# Editing a minibinder against a Flavobacteriaceae lumazine-binding protein

The target is a lumazine-binding protein from Flavobacteriaceae, or possibly one domain of it: MFKKSFKVNGQEDIDDFMLMIDATYHKYSDLTRKDFFAKNSEKIFKTNNSDKLEFEIKNQSLNKIKNLYFTNIFKVDIQILNIDFDLSIIKIKHNFFNQKGELCAILSCNIHWYVKVMTY

The starting design is a 70-residue minibinder: NPNKIVKLKQFMLIVQTDKAPIYVLYIRVTKASGEITEIVAVLSDDDDIDPELIKKLVKKSRKKGKKLFN

Backbone model:
Amino acid sequence: MFKKSFKVNGQEDIDDFMLMIDATYHKYSDLTRKDFFAKNSEKIFKTNNSDKLEFEIKNQSLNKIKNLYFTNIFKVDIQILNIDFDLSIIKIKHNFFNQKGELCAILSCNIHWYVKVMTY
Amino acid sequence: NPNKIVKLKQFMLIVQTDKAPIYVLYIRVTKASGEITEIVAVLSDDDDIDPELIKKLVKKSRKKGKKLFN
């Protein structure tokens, strides 16, 4: 299971009570997902590399279960739930864990992949 | 427009392991200019993926256009 640990370094990520705001959940899910996709994706075929594989978020939903405060460390995972190849959609889940290992939130998203064609 | 995509070929390989499955997405784009781009994306939490094994499986599937199981 791919999982990243984070320590939030900006006060813009929390409210006045040190509680993570919704935008923070999206921010760290995006970081986790980008690292996951970048991990092993290169070097197998060499052609023109101006075109790129891009990912677009089509849908997101956030379900908060327990309060997650700005603390020293929290973890975000990534799971591939389903791939609809005909629609080019990857369904992904991110779980958020506090430092006790308790599940605090679930972010689900549908990701559409496509090739971005670059113009010179 | 020479950059217009005129052909798209894609497939996914699902490599079963004793851990989690490895997903390998292959995409081949042909532009109106005749330019070809091939892209491979590997989706796995395994750090010890053999890239030569992945290349071999992709080359084999590229000729047949079918999914492969390990």

The site includes the target's helix around Phe36 and Asn40, its strand through Ile44 and Phe45, and a polar loop holding Asn48 and Asp51. Other strands present Leu53, Ile80, Ile83, Trp113 and Val115, with Phe85 in a loop. The binder meets these with three strands, their loops and a helix.

All structures and outcomes here are computed predictions, untested by experiment. Each variant is made from, and compared with, the best design so far, called the template.

## 1. Position 68

The binder is changed by isoleucine in place of Leu68, with no net effect predicted for binding. Neither side chain makes lasting contact with the target from this helix position. The template stands.

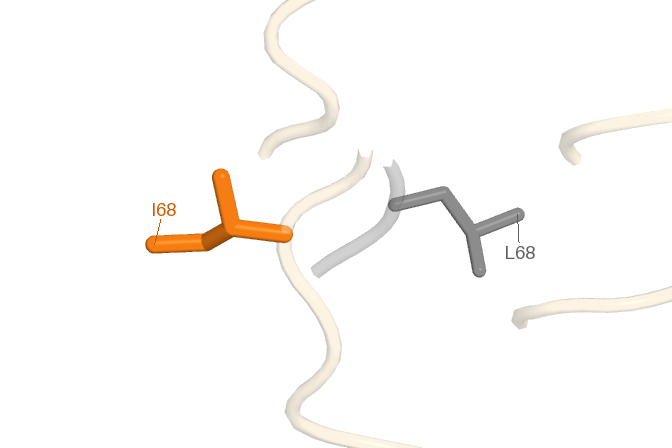
Isoleucine in place of Leu68, with the old side chain gray and the new one orange; target residues, blue in these close-ups, are too distant to appear. These views use one predicted model apiece and draw its polar contacts as dashes; a bond that most other predictions lack is treated as absent in the text.

## 2. Position 25

With threonine in place of Leu25, predicted binding is greatly reduced. The leucine, on the second strand, lies against the target's Leu53 and Trp113, whereas the variant cannot be placed reliably. Threonine is probably too short and polar for this hydrophobic patch.

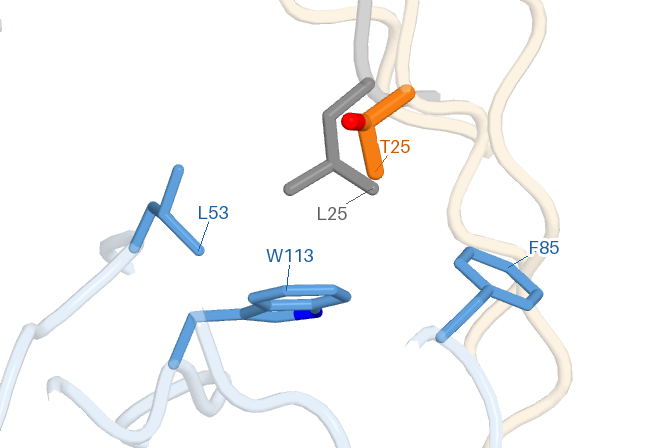
Threonine in place of Leu25, overlaid on the template's pose, with target Leu53, Phe85 and Trp113.

## 3. Positions 35, 38 and 42

As far as predicted binding goes, serine in place of Glu35, isoleucine in place of Glu38 and histidine in place of Val42 are together detrimental. These third-strand positions originally hydrogen-bond to the target's Asn48, engage its Phe45 and Thr47, and touch its Asn40, respectively. The variant's pose is uncertain, and no single edit can be blamed.

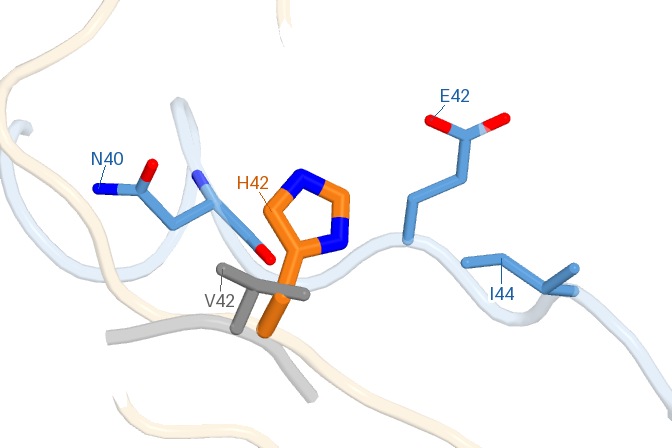
Histidine in place of Val42, with target Asn40, Glu42 and Ile44.

## 4. Positions 5, 31 and 37

The binder takes leucine in place of Ile5, arginine in place of Lys31 and histidine in place of Thr37, and predicted binding hardly moves. Like their predecessors, the leucine touches the target's Val117, the arginine forms a salt bridge with its Asp51, and the histidine hydrogen-bonds to that aspartate. A hydrogen bond to target Ser50 appears while one to Asn48 disappears. Preserved chemistry may explain the tie, and the template is unchanged.

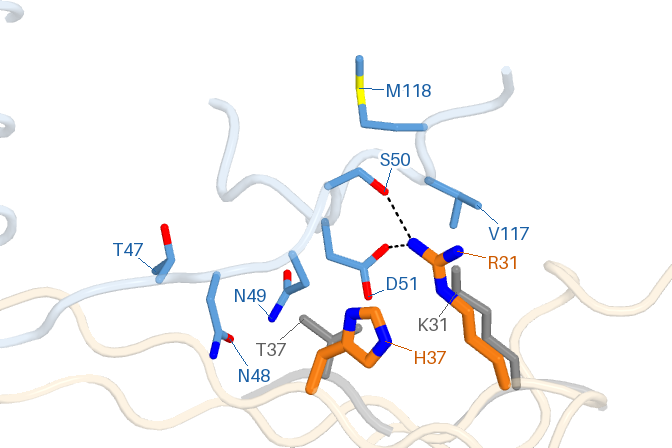
Arginine in place of Lys31 and histidine in place of Thr37, beside the target's loop from Thr47 to Asp51.

## 5. Position 43

With tyrosine in place of Leu43, binding is expected to fall sharply. The third-strand leucine nestles against the target's Phe36 and Phe37, but the variant finds no dependable pose. A larger ring with a hydroxyl may fit poorly there.

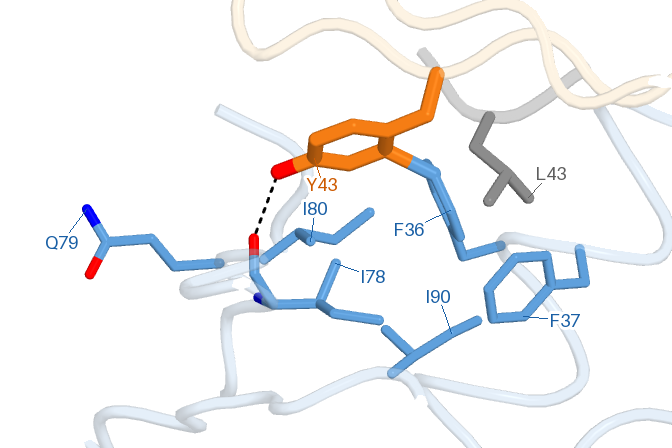
Tyrosine in place of Leu43, with target Phe36, Phe37, Ile80 and Ile90.

## 6. Position 43 again

For predicted binding, glutamine in place of Leu43 is highly detrimental. Again, leucine's contact with the target's phenylalanines gives way to an uncertain pose. Glutamine is near leucine in size, so bulk alone cannot explain both variants; the spot seems to want a compact, nonpolar side chain.

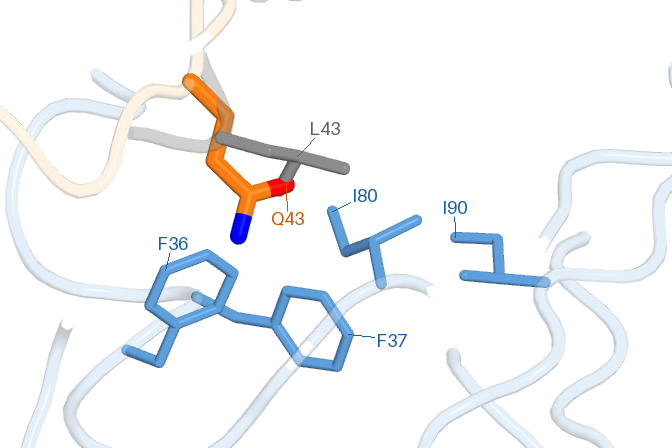
Glutamine in place of Leu43, overlaid on the template's pose, with target Phe36, Phe37, Ile80 and Ile90.

## 7. Positions 5, 38 and 42

The binder receives leucine in place of Ile5, proline in place of Glu38 and glutamine in place of Val42. A severe impairment is predicted. The old residues touch the target's Val117, Phe45 and Asn40, respectively; the new ones cannot be located with confidence. Leucine was tolerated in variant 4, which points toward the other edits. Proline lacks a backbone NH and could disturb the strand beside target Thr47.

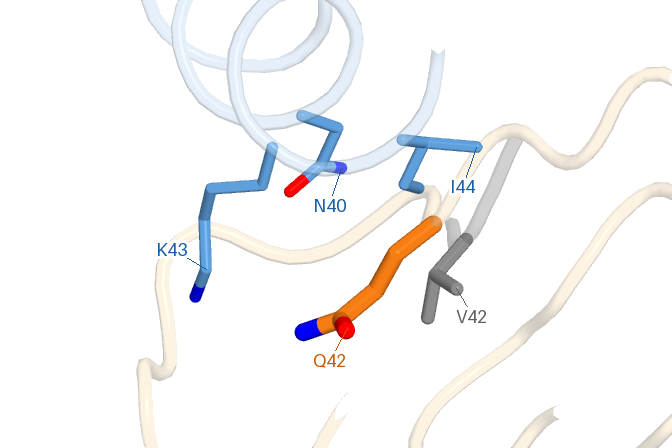
Glutamine in place of Val42, with target Asn40, Lys43 and Ile44.

## 8. Positions 11, 14 and 40

With glycine in place of Phe11, glutamate in place of Ile14 and isoleucine in place of Val40, predicted binding is enhanced. On the first strand, position 11 only grazes the target's Phe85 and position 14 has no steady partner, before or after. Val40 rested on the target's Ile44 and Phe45; Ile40 instead pairs backbone to backbone with Phe45.

The pose shifts. Binder Glu38 and Val42 now pair with the backbone of target Thr47 and Lys43, and binder Leu43 meets target Asn40. Better strand pairing may explain the gain, though no one edit can be credited. This variant becomes the template.

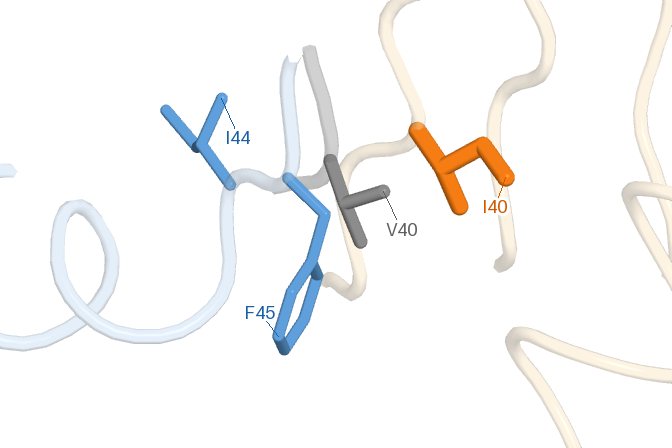
Isoleucine in place of Val40, with target Ile44 and Phe45.

## 9. Positions 40, 42 and 45

Where predicted binding is concerned, glutamate in place of Ile40, tyrosine in place of Val42 and histidine in place of Asp45 are very damaging together. The old residues make backbone hydrogen bonds to the target's Phe45, Lys43 and Phe2, respectively, while their replacements merely brush the surface. Isoleucine and valine favor strand geometry, so losing them may loosen the pairing.

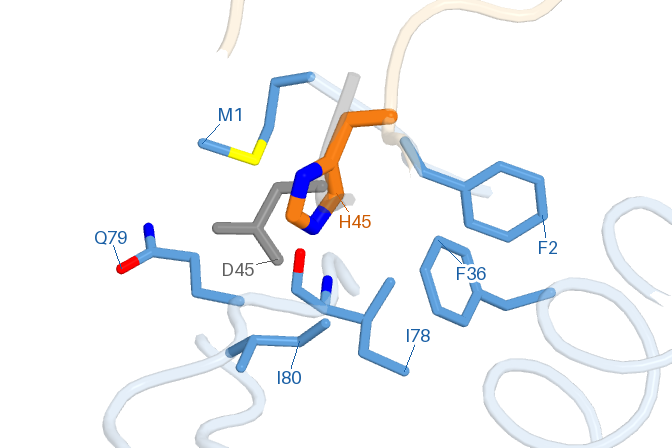
Histidine in place of Asp45, with target Phe2, Phe36, Gln79 and Ile80.

## 10. Position 12

The binder is changed by tyrosine in place of Met12, and the predicted result is impairment. Both first-strand side chains lie on the target's Ile83 and Phe85, so the contacts offer little explanation. Flexible methionine may fit better than a rigid ring.

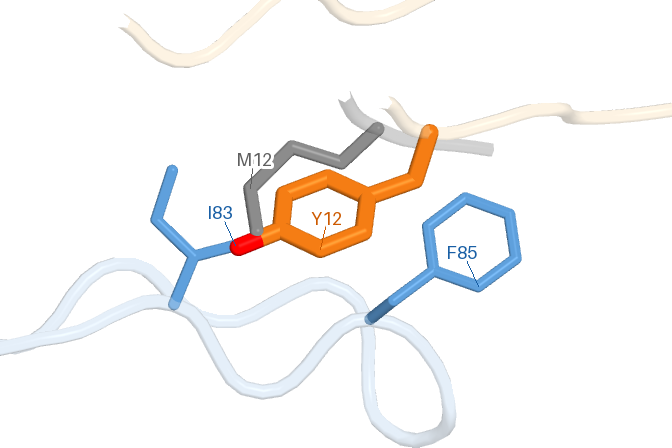
Tyrosine in place of Met12, with target Ile83 and Phe85.

## 11. Positions 25, 39 and 41

With alanine in place of Leu25, glutamine in place of Ile39 and leucine in place of Ala41, modelled binding drops steeply. In the template, Leu25 meets the target's Trp113, Ile39 meets its Lys46, Leu53 and Val115, and Ala41 makes only glancing contact. The variant has no reliable placement. Lost hydrophobic packing is a plausible cause, consistent with variant 2, though crowding at 41 could contribute.

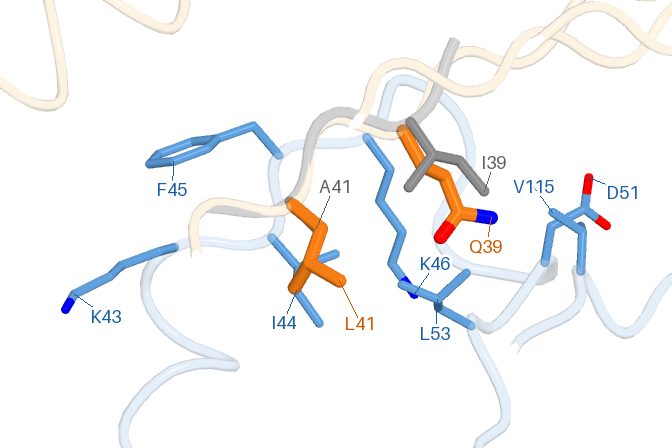
Glutamine in place of Ile39 and leucine in place of Ala41, with target Lys46, Leu53 and Val115.

## 12. Positions 10, 29 and 40

For expected binding, methionine in place of Gln10, alanine in place of Val29 and glutamine in place of Ile40 are strongly detrimental. Gln10 hydrogen-bonds to the target's Ser88, Trp113 and Phe85 backbone, a role methionine cannot fill. Val29 covers target Val115, and Ile40 pairs with target Phe45. The new pose is doubtful, and any of these edits could be responsible.

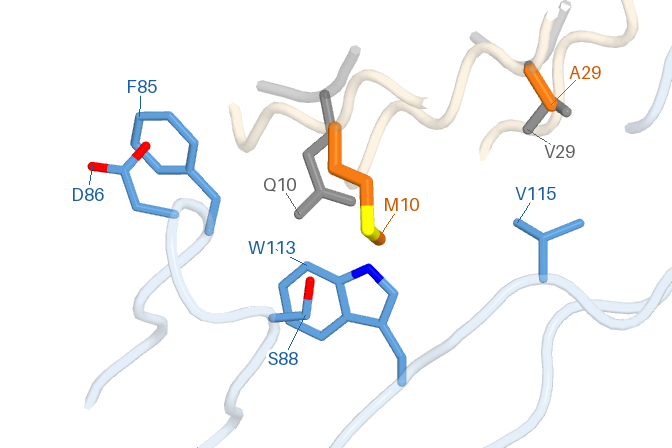
Methionine in place of Gln10 and alanine in place of Val29, overlaid on the template's pose, with target Phe85, Ser88, Trp113 and Val115.

## 13. Position 54

The binder takes tryptophan in place of Ile54, with no net change in predicted binding. From the helix, isoleucine touches the target's Lys43 and Phe45. Tryptophan leaves Phe45 but keeps Lys43 and hydrogen-bonds to its backbone, while binder Ile40 and Arg62 settle against Phe45. The trade appears even, and the template stays.

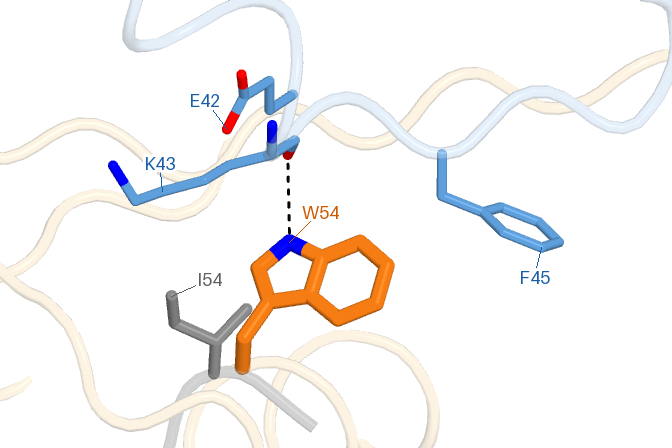
Tryptophan in place of Ile54, with target Glu42, Lys43 and Phe45.

## 14. Position 21

With threonine in place of Pro21, binding is predicted to improve. Neither residue steadily touches the target. Elsewhere, binder Ile5 gains contact with target Val115 and binder Asp47 with target Lys39, while some other packing is lost. The effect is probably indirect, as threonine suits the second strand better than proline. This variant becomes the template.

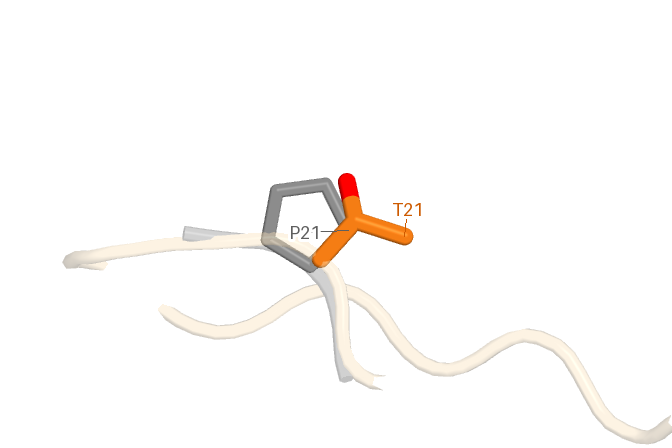
Threonine in place of Pro21, with no target residue near enough to show.

## 15. Positions 11, 43 and 47

In terms of predicted binding, isoleucine in place of Gly11, alanine in place of Leu43 and proline in place of Asp47 are jointly very harmful. Gly11 scarcely reaches the target, but Leu43 touches its Asn40 and the loop residue Asp47 forms a salt bridge with its Lys39. No trustworthy pose emerges. Losing the charge and the leucine's bulk may both matter.

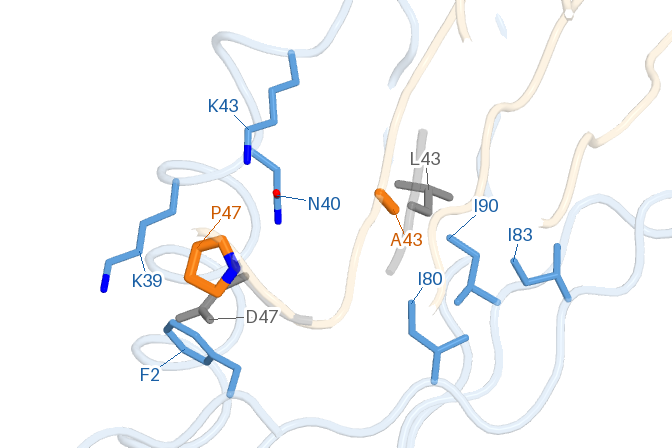
Proline in place of Asp47 and alanine in place of Leu43, with target Phe2, Lys39 and Asn40.

## 16. Positions 11, 23 and 58

The binder is changed by tryptophan in place of Gly11, phenylalanine in place of Tyr23 and leucine in place of Val58. A large impairment is predicted. Position 11 still only skims the target's Phe85, and phenylalanine keeps tyrosine's contacts with its Ile80 and Ile83. Leu58 largely loses valine's hold on target Phe45, and the salt bridge to target Lys39 disappears. These losses may contribute, but cannot be traced to one edit.

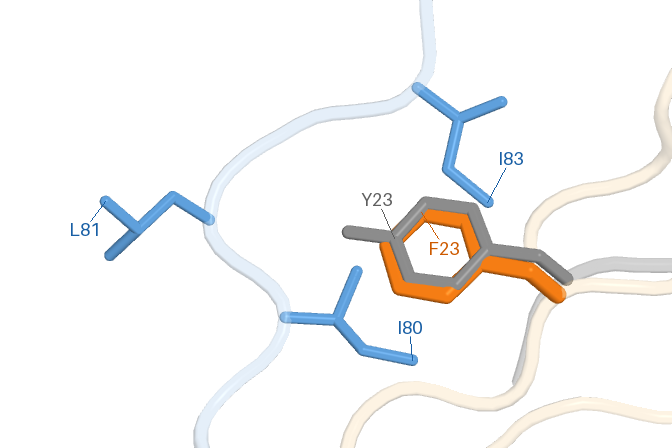
Phenylalanine in place of Tyr23, with target Ile80, Leu81 and Ile83.

## 17. Positions 23, 43 and 45

With alanine in place of Tyr23, alanine in place of Leu43 and glycine in place of Asp45, expected binding is much reduced. The template's residues cover the target's Ile80 and Ile83, touch its Asn40, and hydrogen-bond to its Phe2 and Ile80 backbone, respectively. The variant's position is unresolved, perhaps because so much side-chain surface is removed at once.

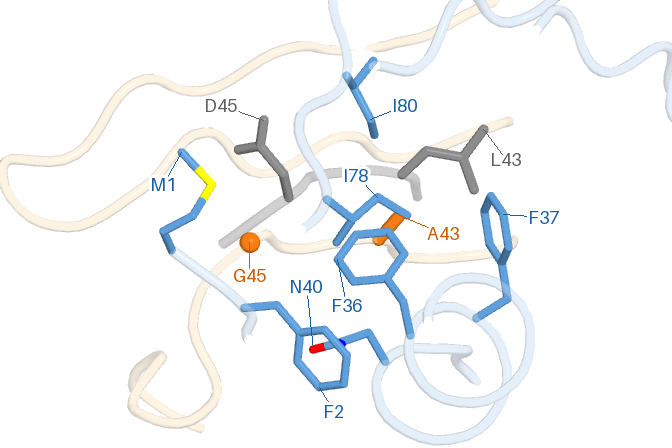
Glycine in place of Asp45 and alanine in place of Leu43, with target Phe2, Phe36, Asn40 and Ile80.

## What the target wants

The best design is variant 14, which carries Gly11, Glu14, Thr21 and Ile40: NPNKIVKLKQGMLEVQTDKATIYVLYIRVTKASGEITEIIAVLSDDDDIDPELIKKLVKKSRKKGKKLFN

It is predicted to bind far better than the starting design, with a confidently modelled interface.

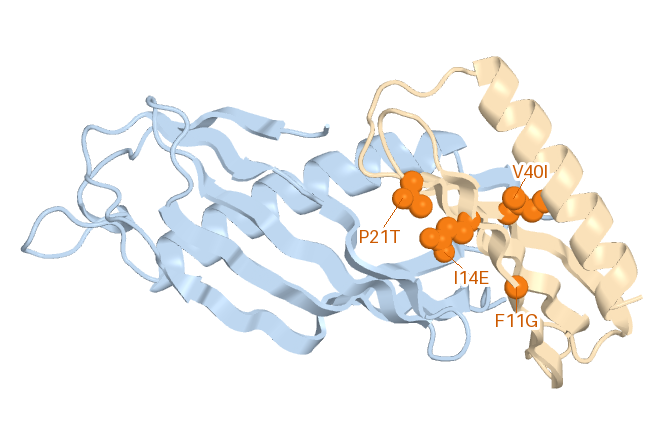
The final complex, with the target pale blue, the binder pale orange and side chains that differ from the start as orange spheres.

The predictions favor a binder strand whose positions 38, 40 and 42 pair with the backbone of target Thr47, Phe45 and Lys43, with isoleucine at 40 and valine at 42. Single edits support leucine at 25 against target Trp113, leucine at 43 against the target's helix, methionine at 12 over target Ile83 and Phe85, and threonine rather than proline at 21.

The remaining preferences rest on contacts and combined edits. Binder Tyr23, Val29, Ile39 and Val58 supply nonpolar cover for target Ile80, Val115, Leu53 and Phe45, respectively. Binder Gln10 and Asp45 supply hydrogen bonds, while a positive charge at 31 and a negative one at 47 complement target Asp51 and Lys39.

Binder positions 5, 37, 54 and 68 appear to allow some variation. The predictions argue against shrinking or adding polarity to the hydrophobic anchors, putting tyrosine at 12 or 43, and placing proline in the strands.